Binder mutations against an Hpt domain-containing protein

The target is an Hpt domain-containing protein from Rhodospirillales.

Target sequence: MTDETDKPKAEAPPDPNPRLIKPPRQLADKVTRTPDGVDTATLERAEKMIASLQGSYLEWVEGDLERLQKAHDQAEAALAAGGDPTADLKALFEVAHDMKGQGGSFNYHLITQVGAYLCRFLEQIDPPAEKRHLEIAKVHVDTMRLVVSQRLEGDGGPAGKNLIRGLEAVLAKHRG

Starting minibinder sequence: MTREEKEELIKLLKEIGYDAPEPLDEIIEKLEDKNITDDEARDLARQAIQVIKDFVREERRRR

A model of the two together, with the target as the first chain:
């Protein structure tokens, strides 16, 4: 950046970088380029950063799993007490929806897939929610926990296919 | 995210920014904010990893 882009505009103004005008990215961000792209060191750092961010995702998803378990436990407690678990199931849906939206970006496509199944299942519960609905939701929560604990990245291969097949069987029995 | 990870991420995003998608400037600005929330950090990491993955994919395709 010592070759600062004081030339971001049609005229080269002396002013500092104001919010209304940003320097062109190409001029501000210089990377050593070859005919085959950037140098090897930059590509290696990019690959290491991907791994680092995936590690950060694992820390966050553990927190999400705790939120899922808590919402499910609260729904069970409400139902066992003769109450209405609807608010707790909405909380469960919100966590699952967040996890669904994030898993693919971090190469955990099974989290996205299981999250989508859980969201759809919760939306389709015809009130009042019953114990059998909470049991089916628990299978989804347990499946997400297994995906994370065993680090089943991508689609999880044969293990992932078996998990999804089992989930689909549980959902099919519920309808049938 | 640690302070060291955040600083290295900012440096990397600035280095690869030549053909990066438009939201890169917003990612960098928010990462430089000392008071980002946990939700903001997750969203920034999600956007950043996609930008970096796209960069790596394109550089490998050129070879």
């Amino acid at each position: 950046m010592t070759d600062e882009t004081d030339k971001p505009k049609a005229e080269a103004p002396p002013d500092p970088n104001p919010r209304l005008i940003k320097p062109p990215r190409q001029l501000a961000d210089k990377v050593t380029r070859t005919p085959d792209g950037v140098d090897t060191a930059t590509l290696e750092r990019a690959e290491k950063m991907i791994a680092s961010l995936q590690g950060s995702y694992l820390e966050w998803v553990e927190g999400d799993l705790e939120r899922l378990q808590k919402a499910h436990d609260q729904a069970e407690a409400a139902l066992a007490a003769g109450g209405d678990p609807t608010a707790d199931l909405k909380a469960l849906f919100e966590v699952a929806h967040d996890m669904k939206g994030q898993g693919g970006s971090f190469n955990y496509h099974l989290i996205t897939q299981v999250g989508a199944y859980l969201c759809r299942f919760l939306e389709q519960i015809d009130p009042p929610a019953e114990k059998r609905h909470l049991e089916i939701a628990k299978v989804h929560v347990d499946t997400m926990r297994l995906v994370v604990s065993q680090r089943l990245e991508g689609d999880g291969g044969p293990a992932g296919k078996n998990l999804i097949r089992g989930l689909e069987a549980v959902l099919a029995k519920h309808r049938g | 995210m640690t302070r060291e990870e955040k600083e290295e991420l900012i440096k990397l995003l600035k280095e690869i920014g030549y053909d990066a998608p438009e939201p890169l400037d917003e990612i960098i600005e928010k990462l430089e904010d000392k008071n980002i929330t946990d939700d903001e950090a997750r969203d920034l990491a999600r956007q950043a990893i996609q930008v970096i993955k796209d960069f790596v994919r394109e550089e490998r395709r050129r070879r």

All structures and outcomes here come from computation, not experiment.

The starting design is the first baseline. Binder Arg42 lies against target Trp60 and forms a salt bridge with target Asp64, near the like-charged target Arg67. Does predicted binding get worse or better with p.Arg42Gln?

Result: Worse, the prediction says. Glutamine keeps only the Trp60 contact, the binder shifts, and its Glu5 loses a hydrogen bond to target Ser52. Losing the salt bridge probably outweighs relieving the repulsion.

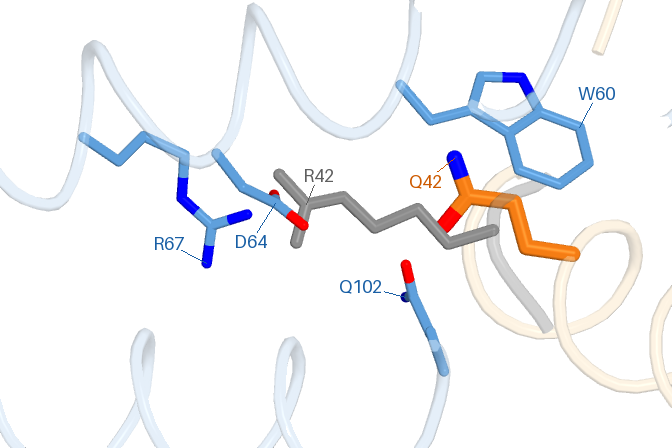
The p.Arg42Gln site, with the old side chain gray, the new one orange, and target Trp60, Asp64, Arg67 and Gln102 blue. Each close-up shows one of several predicted models, with close polar atoms joined by dashes; the discussion ignores those that don't recur across predictions.

Binder Arg46, in helix 3, rests on target Ser105 and Phe106. Does p.Arg46Lys help or harm modelled binding?

Result: It helps in the model, and this candidate becomes the baseline. Lysine keeps the Phe106 contact and hydrogen-bonds to the backbone of target Gly101, suggesting that the shorter positive side chain fits better.

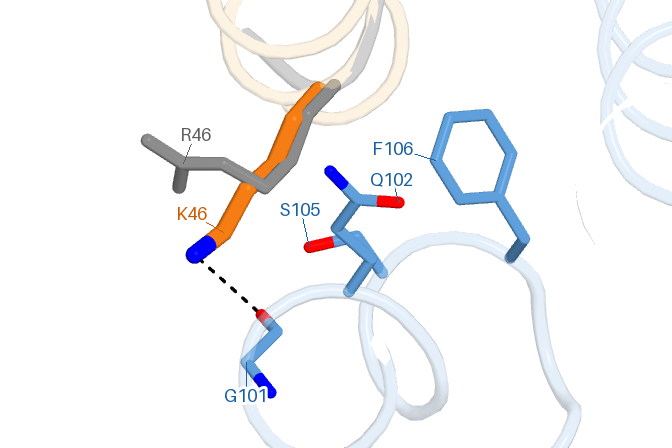
The p.Arg46Lys site with target Gly101, Gln102, Ser105 and Phe106.

Binder Leu12, in helix 1, touches target Arg45, Ala46 and Met49, while binder Tyr18, in a loop, has no stable contact. Can p.Leu12Glu with p.Tyr18Lys be ordered without expecting a loss of binding?

Result: No, predicted binding drops sharply. Glu12 touches only target Met49, and the shifted binder loses the salt bridge from its Glu15 to target Arg45. Charge in a nonpolar patch may be responsible, though neither mutation is tested alone.

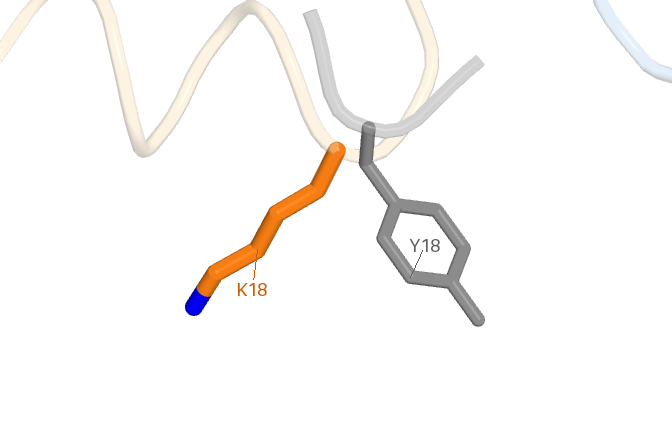
The p.Tyr18Lys site, with the old binder laid onto the new pose and no target residue close enough to draw.

Binder loop residue Asp19 grazes target Asp29, Lys30 and Thr32. In helix 3, binder Ile49 nestles among target Ile50, Leu53, Ser105 and Phe106. Is p.Asp19Tyr with p.Ile49Leu worth synthesizing for tighter predicted binding?

Result: No, it is expected to bind far worse. Tyr19 reaches target Leu27 and Leu49 keeps the same partners, but binder Ile52 loses target Met49. Leucine's different branching might disturb the packing, or the tyrosine might be responsible.

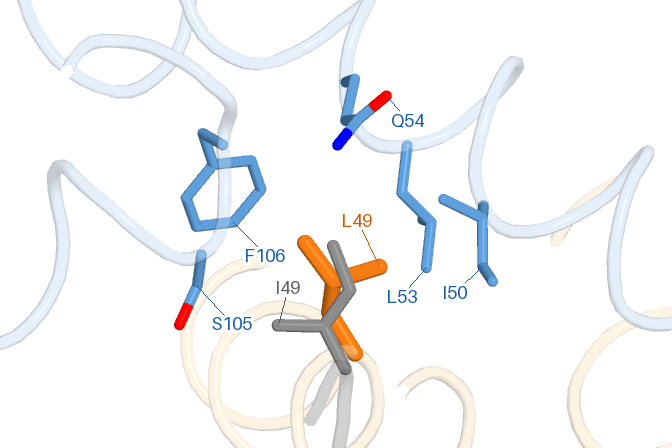
The p.Ile49Leu site with target Ile50, Leu53, Ser105 and Phe106.

Binder Glu22, in helix 2, makes no lasting target contact. Is predicted binding worse or better with p.Glu22Asp?

Result: Most likely neither, so the baseline stands. Aspartate keeps the charge and also finds no partner. A new hydrogen bond from binder Arg63 to target Thr40 brings no evident benefit.

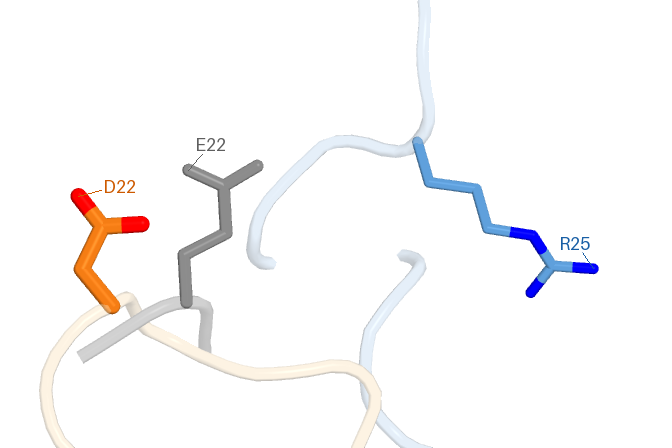
The p.Glu22Asp site with target Arg25.

In helix 3, binder Arg42 engages target Trp60 and Asp64, while binder Arg62 has no regular partner. Does p.Arg42Ile with p.Arg62Tyr help or harm?

Result: It harms predicted binding greatly, and no reliable complex emerges. Isoleucine cannot form the Asp64 salt bridge, a plausible cause, although the tyrosine may contribute.

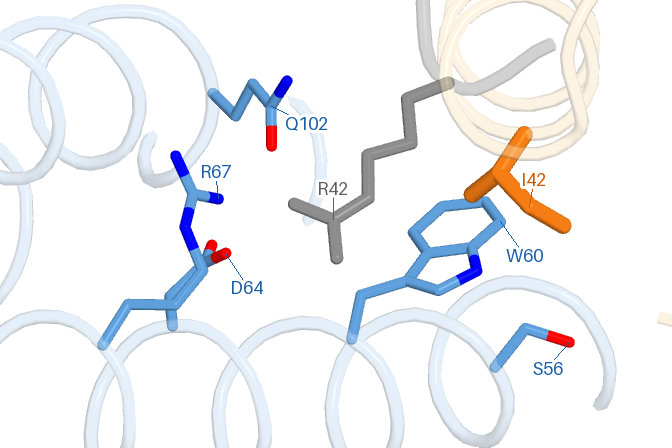
The p.Arg42Ile site, laid onto the earlier pose, with target Trp60, Asp64 and Arg67.

Binder Ile16, in helix 1, makes a backbone hydrogen bond to target Arg33, and binder Ala45, in helix 3, sits against target Trp60. Can p.Ile16Tyr with p.Ala45Asp be ordered without worry?

Result: No, computed binding falls steeply and the binder's placement is uncertain. Aspartate may be poorly tolerated against the tryptophan ring, but the two effects cannot be separated.

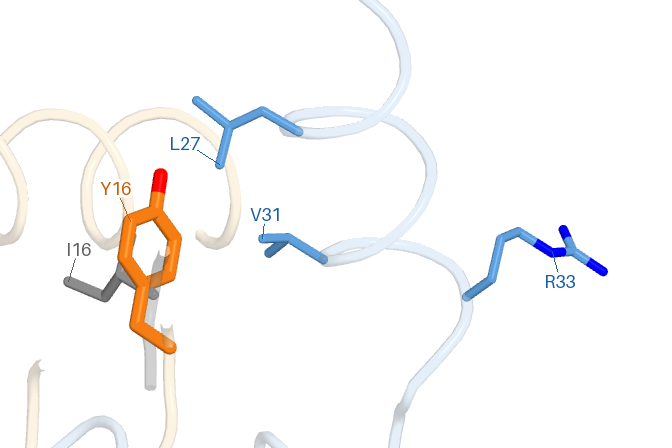
The p.Ile16Tyr site with target Leu27, Val31 and Arg33.

Binder Glu59, late in helix 3, leans on target Val38. Is p.Glu59Phe worth making if the goal is tighter predicted binding?

Result: Probably not, as modelled binding looks unchanged. The ring reaches target Asp39 and Leu43, but binder Ile49, Val56 and Arg63 lose contacts, so gains and losses may cancel.

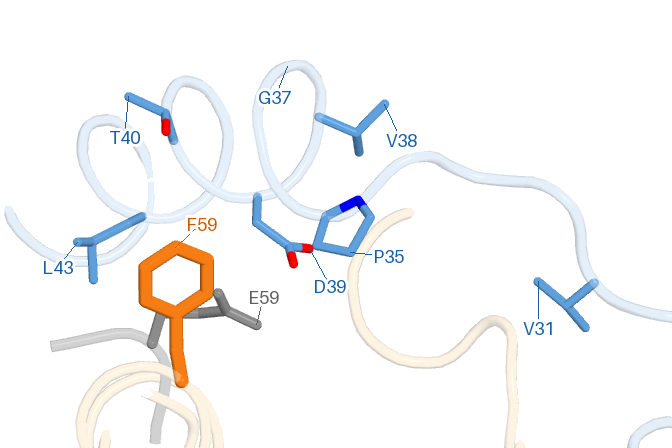
The p.Glu59Phe site with target Val38, Asp39 and Leu43.

Binder Ile16 bonds through its backbone to target Arg33, and binder Glu59 touches target Val38. Does modelled binding get worse or better with p.Ile16Phe and p.Glu59Ala?

Result: Better, by prediction, and both enter the baseline. Phe16 lies against target Arg45, Ala46 and Met49, with a backbone hydrogen bond to Arg45, while Ala59 keeps the Val38 contact. The binder shifts, bringing its Glu5 and Leu9 onto target Trp60. Aromatic packing along the target helix may help, but neither mutation can be credited alone.

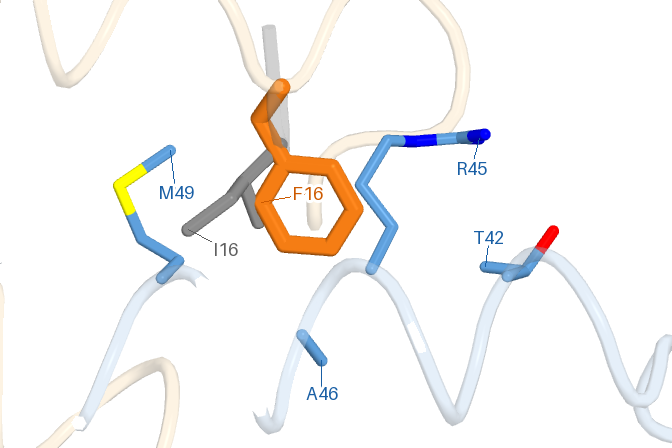
The p.Ile16Phe site, old binder laid onto the new pose, with target Thr42, Arg45, Ala46 and Met49.

Binder Arg62 now rests against target Asp36. Does p.Arg62Ile help or harm predicted binding?

Result: Neither, really, and it is not kept. Isoleucine only brushes the target loop around Val31 and Arg33. Despite some contact changes elsewhere, this helix end seems to contribute little.

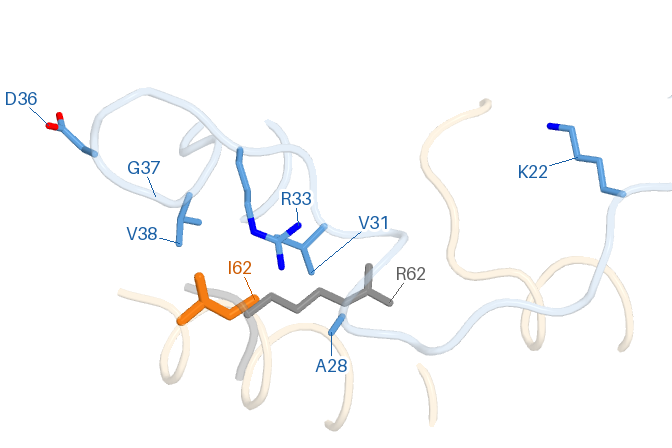
The p.Arg62Ile site with target Val31, Arg33, Asp36 and Gly37.

Binder Phe16 covers target Arg45, Ala46 and Met49, and binder Asp19 now forms a salt bridge with that arginine. Is p.Phe16Trp with p.Asp19Gln safe to order?

Result: No, binding is predicted to be far weaker, with no dependable pose. Tryptophan may be too bulky, and glutamine lacks the charge for the salt bridge. Either could matter.

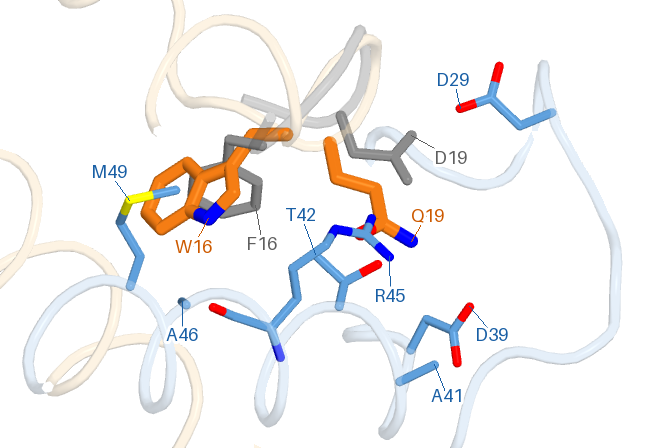
The p.Phe16Trp and p.Asp19Gln sites, laid onto the earlier pose, with target Thr42, Arg45, Ala46 and Met49.

Binder Leu12 now contacts target Met49, Ser52 and Leu53, while binder Arg42 bonds to target Asp64 and Gln102, near target Arg67. Is p.Leu12Gln with p.Arg42Gln worth synthesizing?

Result: No, it is expected to bind much worse and cannot be placed reliably. Glutamine at 42 is already unfavorable alone in the starting design, and a polar residue at 12 may add to the cost.

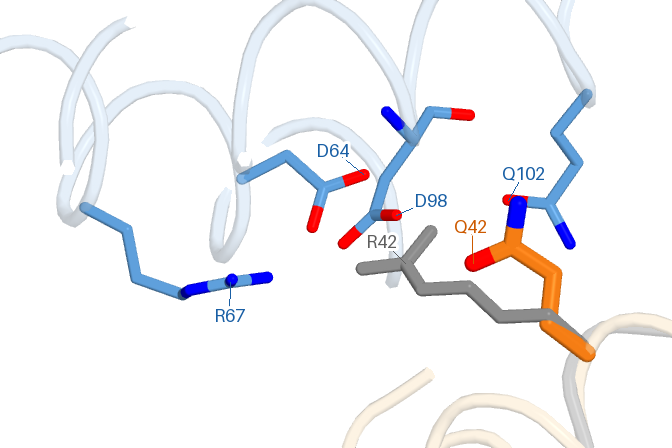
The p.Arg42Gln site, laid onto the earlier pose, with target Asp64, Arg67, Asp98 and Gln102.

Binder Asp54, in helix 3, has no consistent target partner. Is computed binding worse or better with p.Asp54Arg?

Result: Worse, in the model. Arginine finds no partner either, and binder Phe16 loses its packing against target Arg45. Contacts at position 54 do not explain the drop.

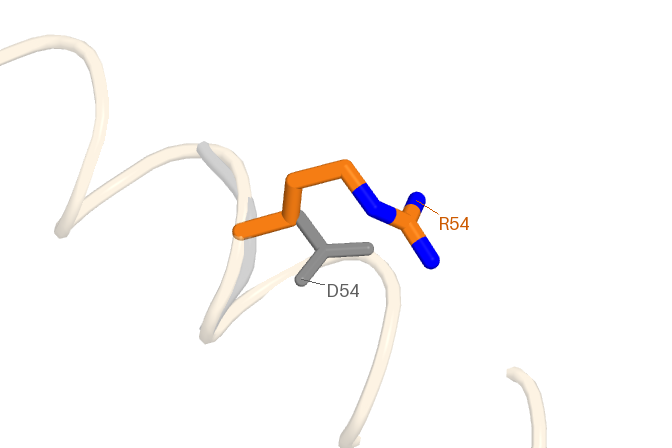
The p.Asp54Arg site, old binder laid onto the new pose, with no target residue near enough to draw.

Binder Glu5, in helix 1, lies against target Trp60. Does p.Glu5Gln help or harm?

Result: It harms predicted binding severely. Glutamine keeps that contact and hydrogen-bonds to target Gln102, but the pose shifts, parting binder Leu9 from target Trp60 and binder Arg42 from target Asp64. Those losses probably outweigh the new bonds.

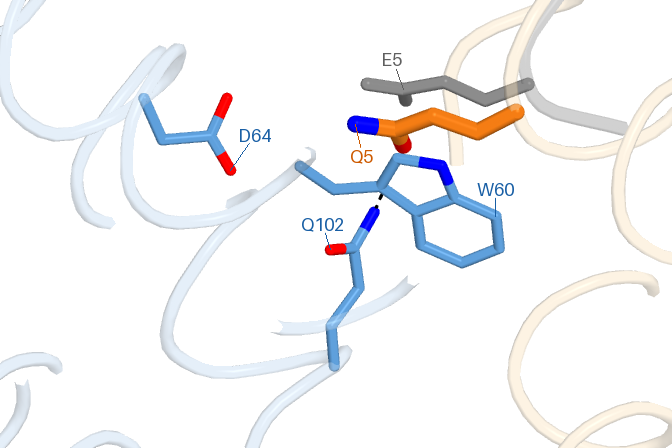
The p.Glu5Gln site, old binder laid onto the new pose, with target Trp60, Asp64 and Gln102.

Binder Leu12 sits among target Met49, Ser52 and Leu53. Can p.Leu12Met be ordered without expecting weaker binding?

Result: No, predicted binding drops a long way. Methionine keeps target Ser52 and Leu53 but loses target Met49. Since it too is nonpolar, leucine's branched shape probably matters.

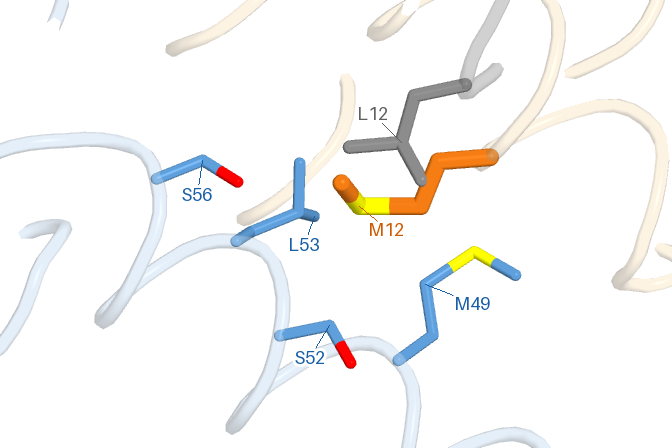
The p.Leu12Met site with target Met49, Ser52, Leu53 and Ser56.

Binder Arg42 pairs with target Asp64 and Gln102, while the binder's terminal Arg63 only skims target Leu43. Is p.Arg42Ala with p.Arg63Gly worth making?

Result: No, this candidate is modelled to bind far worse, without a trustworthy pose. Removing Arg42's polar contacts is the likelier cause, though the glycine's effect is not isolated.

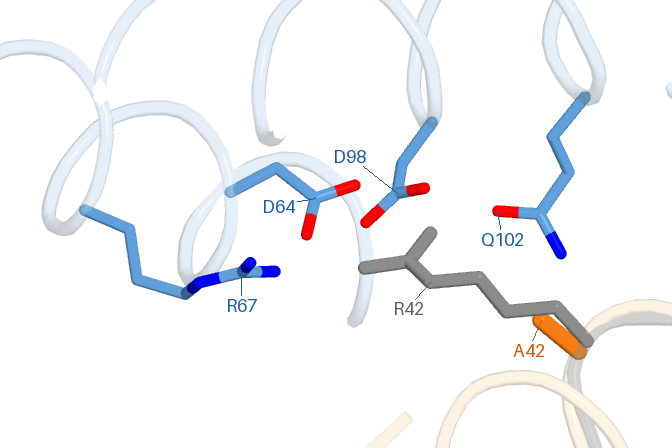
The p.Arg42Ala site, laid onto the earlier pose, with target Asp64, Arg67, Asp98 and Gln102.

Binder Asp39, in helix 3, sits near target Asp98, which is also negative. Does predicted binding get worse or better with p.Asp39Leu?

Result: Better, by prediction, and it joins the baseline. Leucine makes only glancing contact with Asp98, so relief of repulsion is the likely reason. Binder Arg42 also regains target Trp60 and is no longer close to target Arg67.

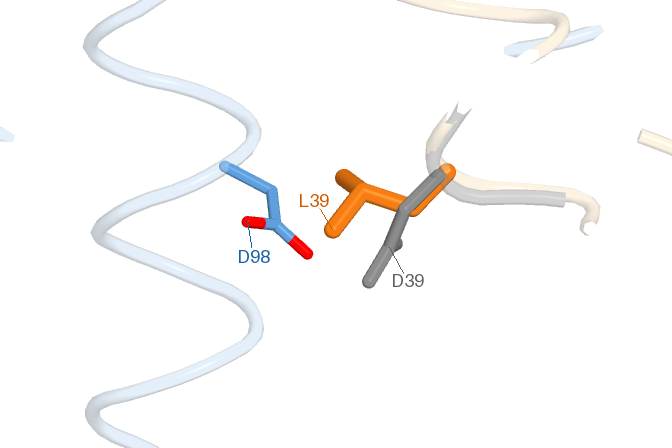
The p.Asp39Leu site, old binder laid onto the new pose, with target Asp98.

The best candidate overall carries p.Ile16Phe, p.Asp39Leu, p.Arg46Lys and p.Glu59Ala. It is predicted to bind far better than the start, with a confidently modelled interface.

Final sequence: MTREEKEELIKLLKEFGYDAPEPLDEIIEKLEDKNITDLEARDLAKQAIQVIKDFVREARRRR

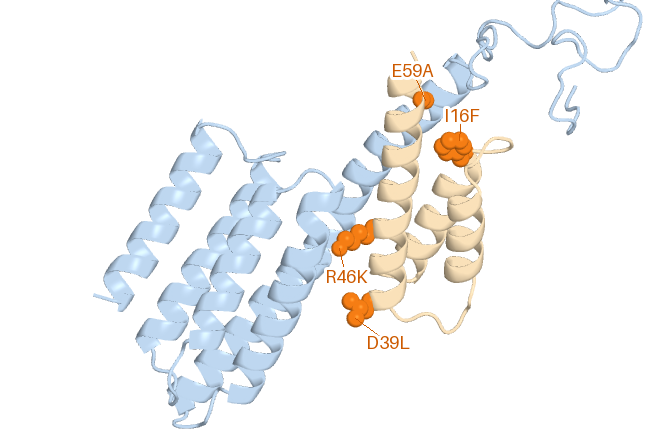
The final complex, with the target pale blue, the binder pale orange, and side chains that differ from the start as orange spheres.

The predictions favor a nonpolar binder face along the target helix bearing Ala46, Met49, Ile50 and Leu53. The binder supplies it with Leu12 and Phe16 from helix 1 and Ile49, Ile52, Phe55 and Val56 from helix 3, while its Glu5, Leu9 and small Ala45 meet target Trp60. Around this face, they favor arginine at binder position 42 for target Asp64, lysine at 46 for the backbone of target Gly101, and uncharged leucine at 39 beside target Asp98. Binder Asp19 and Arg60 add salt bridges to target Arg45 and Glu47, respectively.

On the binder, the predictions disfavor replacing Arg42 or Leu12, turning Glu5 into glutamine, and reversing the charge of Asp54. Aspartate at 45, leucine at 49, and tyrosine or tryptophan at 16 are also suspect, though each appears only alongside another mutation.